The surface that the binder came to cover was a stretch of beta structure, together with the helices and loops around it, on the Spirurina Rho GTPase activating protein at 15B. The target was named by inferred orthology to a Drosophila melanogaster protein, and the sequence used here may be a single domain of it.

Target sequence: MRVCEAARNRPCFRDEASKGNFALFEMIKCGQLQRRVGLREKMKSMVTGRWLDWDPTDCFLLFKRDPQPFSFDQMYPFADDVKIAEPGSKSFSTAHLKLETGTTIVHYNKSMKQLNEWHVDDVLWFMDHETARKPPTSFTLTFILTKKSFKFKSKFIGYCIAFRDNNQRVQWLNSVLSSQLDFQALPSPLLQI

Starting design, a minibinder of 63 residues: SFWRKFMSEDVLALLRASQEVVDEPLADNEVVLLKVIDGKIYVAKMDDDGNITIIRYLGDLDD

Computed backbone of the complex, before any changes:
Amino acid sequence: MRVCEAARNRPCFRDEASKGNFALFEMIKCGQLQRRVGLREKMKSMVTGRWLDWDPTDCFLLFKRDPQPFSFDQMYPFADDVKIAEPGSKSFSTAHLKLETGTTIVHYNKSMKQLNEWHVDDVLWFMDHETARKPPTSFTLTFILTKKSFKFKSKFIGYCIAFRDNNQRVQWLNSVLSSQLDFQALPSPLLQI
Amino acid sequence: SFWRKFMSEDVLALLRASQEVVDEPLADNEVVLLKVIDGKIYVAKMDDDGNITIIRYLGDLDD
Repeated sequence: MRVCEAARNRPCFRDEASKGNFALFEMIKCGQLQRRVGLREKMKSMVTGRWLDWDPTDCFLLFKRDPQPFSFDQMYPFADDVKIAEPGSKSFSTAHLKLETGTTIVHYNKSMKQLNEWHVDDVLWFMDHETARKPPTSFTLTFILTKKSFKFKSKFIGYCIAFRDNNQRVQWLNSVLSSQLDFQALPSPLLQI
Repeated sequence: SFWRKFMSEDVLALLRASQEVVDEPLADNEVVLLKVIDGKIYVAKMDDDGNITIIRYLGDLDD
């Protein structure tokens, strides 16, 4: 069974005193990477669009309490230095990462030369990193580009960002998720239970 | 046919179905997951050893 690692970190579902929100999480790489699924996402495009290209036995949805509750009523601007590794690379380098206008992610090298520009809706953000990646900090996100072909059998799927601390990681994640169309709220009592 | 309508909507319907399953008795070390096996979608529970018990068949992923 390929989900044992993910299971060991599960909060109890039965705590009636806890008022936190339950959510669906996309688990890939046998649970090494987890992503909160947006309310507007379609199950078929997830499974037939991505899981078939990877290994569908490594992928599943998990229903659990969100350990870092997301807030839609607050935008966090972000422009700061991070360490980042390219897809397939073990090497992390200093980069400057910026969220412009709430919709555009700009990636600069340490000399402030623009290397990449991505739209927030073209990127999927996973907590944390593949075990073998060995980032310079434990406060990481792994992200992939939805418009790029995922036919590569890479050791390290996508980019990995290593943040200075958890507050920097949380600020970035909240900023990009609140800007994504798939996470824009519907009238939903499930999010307030 | 419920599943076809469910698959063509959004994740909100999956959340509602998952919450209905969570009313089932679960041990403290069990979690609820959705798993696709051979093109079929299941709601299941899993313990901390990774043992999977199927709770409900939701339907086929592809018709």

All structures and effects on binding described here were predicted by a model, and none was observed in an experiment. A script chose each mutation and applied it to the best design so far, called the parent. The first parent was the starting design, which the model could not place on the target with confidence.

## Trial 1: Ala17

Changing alanine 17 to proline, in the binder's second helix, gave a design that was inferior to the parent by the score. Neither version had a reliable position on the target, so contacts could not explain the result. Proline lacks the backbone amide hydrogen that a helix uses for hydrogen bonding, and it may have disturbed the binder's own fold. Ala17 was kept.

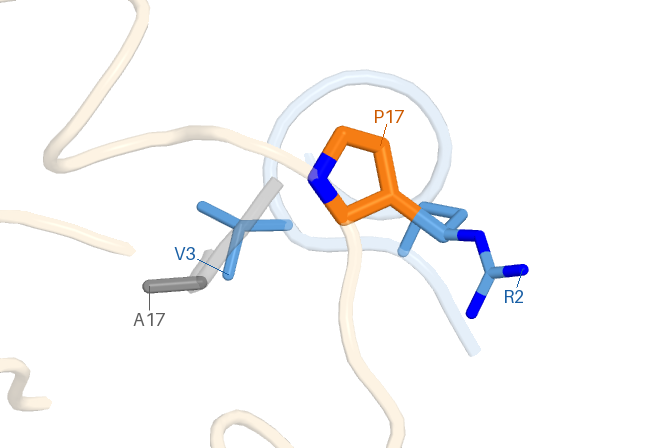
Alanine 17 to proline, with the old binder laid onto the new pose, the old side chain in gray, the new one in orange, and target Arg2 and Val3 in blue. Dashes in these pictures mark polar contacts in a single prediction; the text follows the consensus of the predictions, so the two can differ.

## Trial 2: Leu61

The mutation of leucine 61 to isoleucine, in a binder loop, was inferior by the score. It preserved the size and hydrophobic character of the side chain while moving its branch point closer to the backbone. The placement of the binder was uncertain both before and after, which left the loss without a structural explanation. The starting design remained the parent.

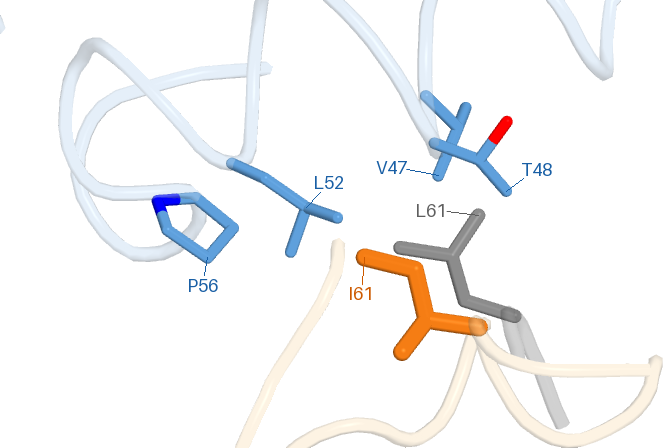
Leucine 61 to isoleucine near target Val47, Thr48, Leu52 and Pro56, with the old binder laid onto the new pose.

## Trial 3: Asp10

Aspartate 10 to tyrosine, in the binder's second helix, left the design inferior to the parent by the score. A small, negatively charged side chain had given way to a large aromatic one, but the model still found no convincing way to dock the binder. There were no dependable contacts to interpret, and the mutation was dropped.

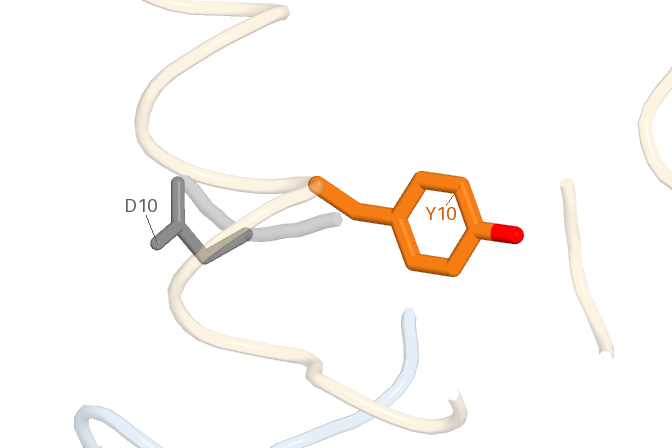
Aspartate 10 to tyrosine, with the old binder laid onto the new pose and no target residue close enough to be drawn.

## Trial 4: Leu34

With the change of leucine 34 to isoleucine, in the binder's first strand, the design was far superior by the score. Where the parent had lacked a trustworthy pose, the mutant had a defined one. Binder Ile34 packed against target Leu61, and the two residues were hydrogen bonded backbone to backbone, as neighboring strands are in a sheet.

Isoleucine branches at its beta carbon and favors an extended backbone more than leucine does. A reasonable inference was that it steadied the first strand in a shape suited to pairing with the target's strand. This design became the parent.

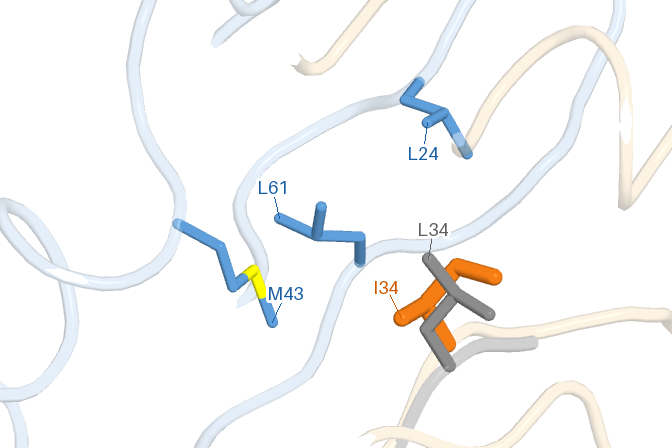
Leucine 34 to isoleucine, with target Leu24, Met43 and Leu61.

## Trial 5: Val11

Mutating valine 11 to isoleucine, in the binder's second helix, produced a design superior by the score. Val11 had rested against Val37, Leu39 and Glu41 in a target loop and had shared a backbone hydrogen bond with Glu41. Ile11 lay against the same residues without that bond. The binder also shifted, so that its Val22 left target Phe13 and its Met46 left target Cys4.

The extra carbon may have filled the space beside the loop's hydrophobic side chains more completely. Because the whole pose moved and some contacts disappeared, that explanation remained tentative. Ile11 was carried forward along with Ile34.

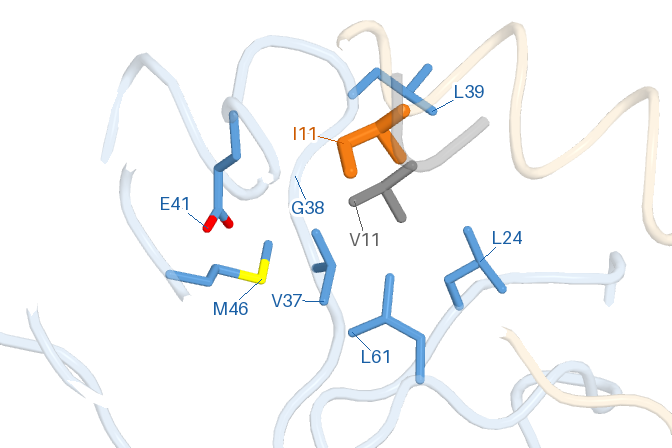
Valine 11 to isoleucine among target residues including Leu24, Val37, Leu39 and Glu41.

## Trial 6: Asp62

Aspartate 62 to glutamate, in the loop at the binder's C-terminal end, was about level with the parent by the score. Asp62 had formed a salt bridge with target Lys44, whereas the longer Glu62 only grazed that lysine despite having the same charge. Losing the bridge had little effect, which suggested that it added little to predicted binding. The parent kept Asp62.

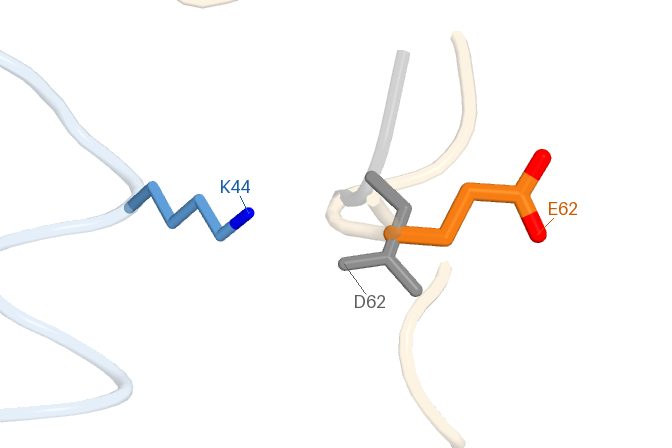
Aspartate 62 to glutamate beside target Lys44.

## Trial 7: Ile37

The score was essentially unchanged by the mutation of isoleucine 37 to phenylalanine in the binder's first strand. Both side chains lay against target Met1, and the aromatic ring found no additional partner. The flexible methionine at the start of the target chain could apparently accommodate either hydrophobic shape. Ile37 stayed in place.

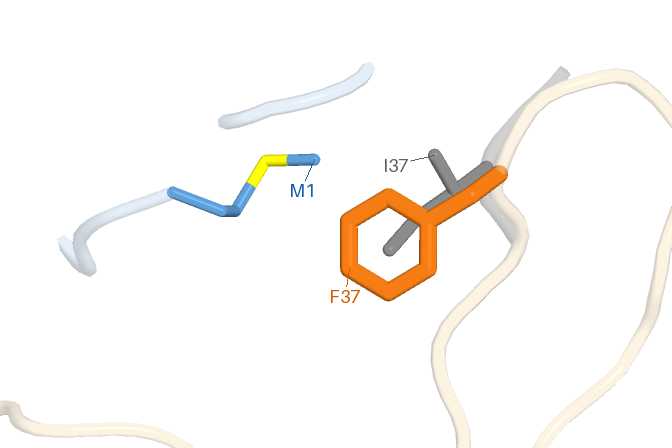
Isoleucine 37 to phenylalanine beside target Met1.

## Trial 8: Leu33

Changing leucine 33 to lysine, in the binder's first strand, made the design far inferior by the score. Leu33 had touched both Phe60 and Leu62, which project from the same face of the target's strand, while Lys33 kept only Phe60. The pose moved, and binder Lys35 lost its hydrogen bond to the backbone of target Thr57. New packing of binder Ile11 against target Met46, and of binder Val22 against target Phe13, did not make up the difference.

The hydrocarbon part of lysine can lie along an aromatic ring, but its charged tip was probably a poor match for this hydrophobic patch. The mutation was discarded.

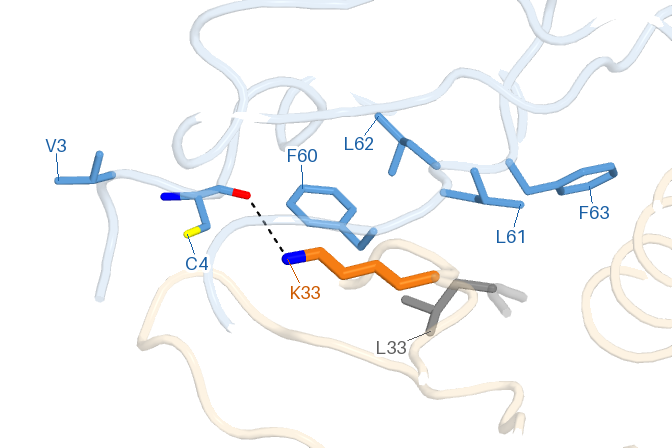
Leucine 33 to lysine, with target Val3, Cys4 and Phe60 through Phe63.

## Trial 9: Ser18

Serine 18 to methionine, in the binder's second helix, proved inferior by the score. Both residues packed against target Phe63. Elsewhere the mutant gained contacts, with binder Leu26 meeting target Phe13, binder Val31 meeting target Arg10, and binder Asp28 forming a backbone hydrogen bond with that arginine.

The added contacts thus did not amount to better predicted binding, and they did not explain the decline. One possibility was that the small serine let the helix sit more comfortably over Phe63 than the long methionine did. Ser18 was retained.

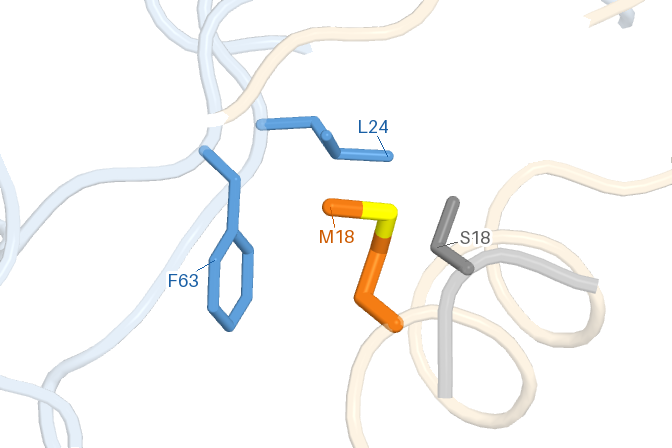
Serine 18 to methionine, with target Leu24 and Phe63.

## Trial 10: Asp48

After the mutation of aspartate 48 to threonine in a binder loop, the design was comparable to the parent by the score. Asp48 had only brushed target Arg8, and Thr48 had no consistent partner on the target. Elsewhere, binder Leu12 gained packing against target Leu39. The negative charge seemed to matter little in this parent, which was left as it was.

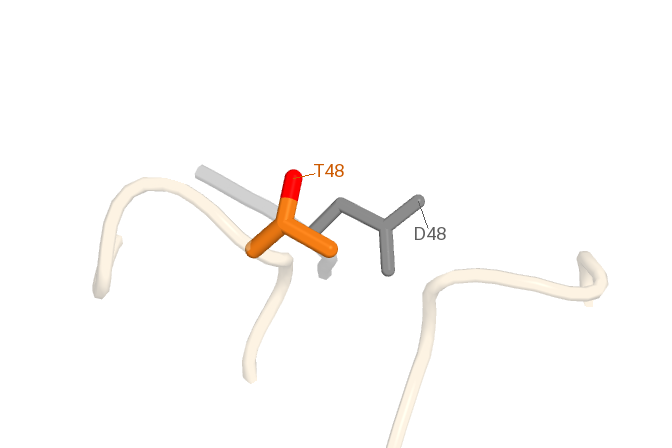
Aspartate 48 to threonine, with no target residue near enough to be drawn.

## Trial 11: Leu33

Leucine 33 to isoleucine, in the binder's first strand, was superior to the parent by the score. Ile33 packed against target Phe60 and Leu62 just as Leu33 had, so the gain did not come from a new partner. Isoleucine preserved the hydrophobic cover over that patch, and its beta branch may have improved the fit or favored the strand conformation. Ile33 joined Ile11 and Ile34 in the new parent.

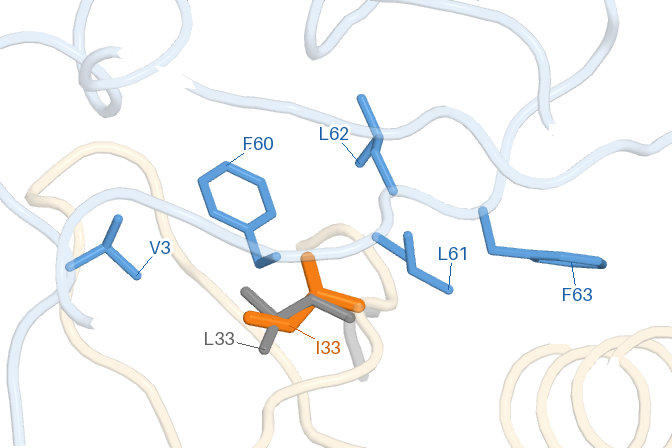
Leucine 33 to isoleucine, with target Val3 and Phe60 through Phe63.

## Trial 12: Ile33

Mutating isoleucine 33 to asparagine gave a design that was far inferior by the score. Binder Asn33 still touched target Leu62 but no longer met Phe60. As the pose shifted, binder Lys35 lost its hydrogen bonds to the backbone of target Thr57 and Cys59, and binder Met46 came away from target Val3. Binder Leu12 picked up a contact with target Leu191.

Asparagine is polar and a poor strand former. Taken with the lysine result, this suggested that position 33 needed a hydrophobic side chain spanning both Phe60 and Leu62, which in turn helped keep Lys35 aligned with the target backbone. The parent kept Ile33.

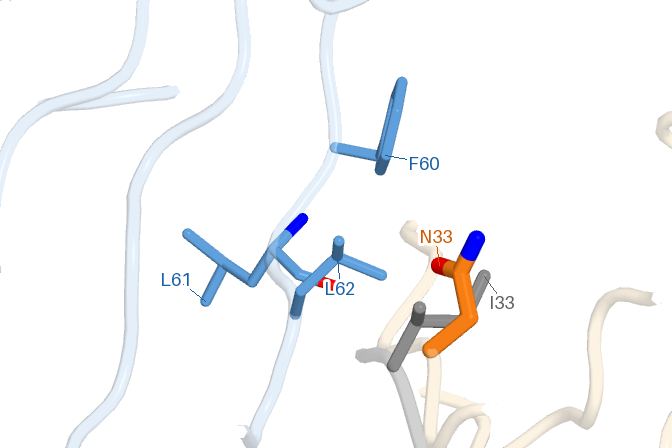
Isoleucine 33 to asparagine at target Phe60, Leu61 and Leu62, with the old binder laid onto the new pose.

## Trial 13: Val31

The change of valine 31 to threonine, in the binder's first strand, came out inferior by the score. Val31 had packed against target Leu62, whereas Thr31 contacted target Phe13 instead. These side chains are similar in shape and both beta-branched, with threonine carrying a hydroxyl in place of a methyl group. The likely cost was therefore the loss of hydrophobic contact with Leu62. Val31 was kept.

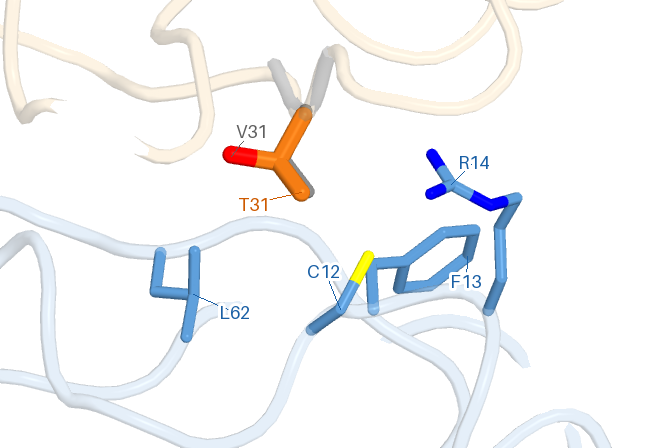
Valine 31 to threonine, with target Cys12, Phe13, Arg14 and Leu62.

## Trial 14: Lys5

Lysine 5 to methionine, in the binder's first helix, made no appreciable difference to the score. Neither side chain held a lasting contact with the target. Removing the charge was presumably tolerated because the position lay outside the interface, and the mutation was not carried forward.

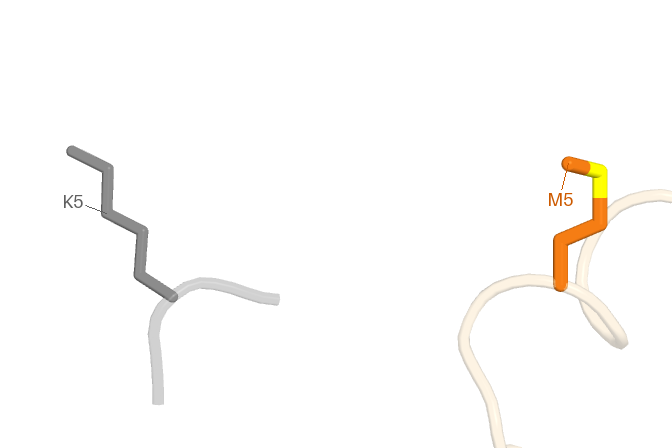
Lysine 5 to methionine, with the old binder laid onto the new pose and no target residue close enough to be shown.

## Trial 15: Ile34

Changing isoleucine 34 to threonine, in the binder's first strand, left the design roughly equal to the parent by the score. Thr34 preserved both the backbone hydrogen bonding and the packing with target Leu61. Elsewhere, binder Gln19 gained contact with target Phe22, while binder Ile11 lost contact with target Glu41.

Threonine is more polar than isoleucine but shares its beta branch, which the original leucine lacked. The three residues tried here therefore suggested that branching and strand preference mattered more than hydrophobicity, in contrast to position 31. Ile34 remained in the parent.

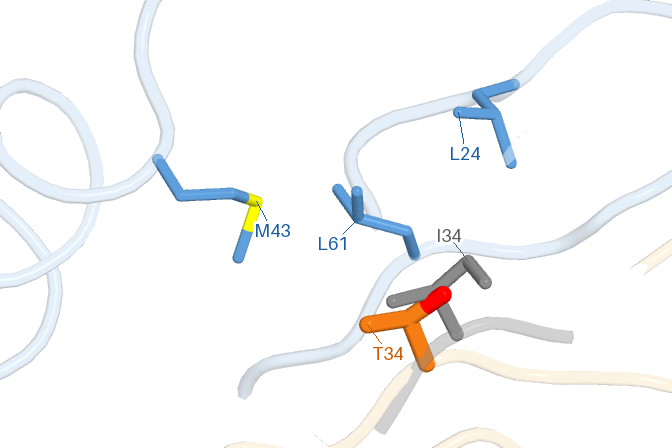
Isoleucine 34 to threonine, with target Leu24, Met43 and Leu61.

## The resulting design

The best design overall was the one from trial 11: SFWRKFMSEDILALLRASQEVVDEPLADNEVVIIKVIDGKIYVAKMDDDGNITIIRYLGDLDD

It carried leucine 34 to isoleucine, valine 11 to isoleucine and leucine 33 to isoleucine. It was far superior to the starting design by the score, and its interface was predicted with confidence.

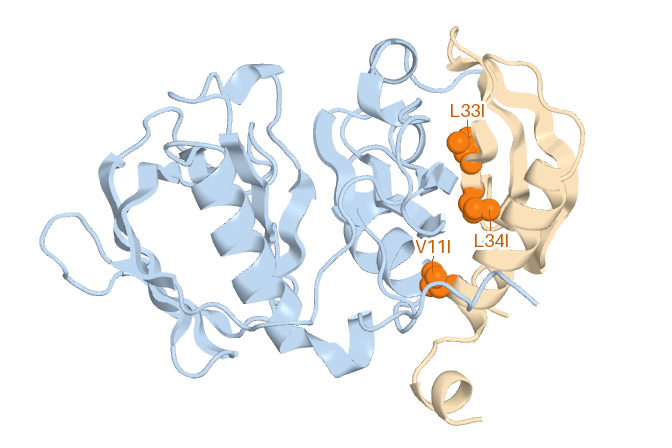
The whole final complex, with the target in pale blue, the binder in pale orange and the side chains that differ from the start as orange spheres.

## What the target wanted from a binder

The predictions favored a binder strand paired with the target's strand, through backbone hydrogen bonds from binder Val32 to target Phe63 and from binder Ile34 to target Leu61. Position 34 did best with a beta-branched residue, either isoleucine or threonine. Position 33 called for a hydrophobic side chain across target Phe60 and Leu62, with isoleucine ahead of leucine, and position 31 favored nonpolar valine against Leu62.

Alongside the strand, the binder's second helix covered target Ala23, Leu24 and Phe63 and reached the loop containing Val37, Leu39 and Glu41. There the predictions preferred isoleucine to valine at position 11, and small serine to methionine at position 18. Binder Lys35 hydrogen bonded to the backbone of target Pro56, Thr57 and Cys59, and binder Met46 lay against target Val3, Phe13 and Phe60, although neither position was tested directly.

The margins were more tolerant. Binder Asp48 and Asp62 formed salt bridges with target Arg14 and Lys44, respectively, in the final model, yet replacing them in earlier parents had changed little, as had the mutations at positions 5 and 37. Proline at 17, tyrosine at 10 and isoleucine at binder position 61 were disfavored, though only tested before a reliable pose existed. Above all, the predictions argued against polar or charged side chains facing target Phe60 and Leu62.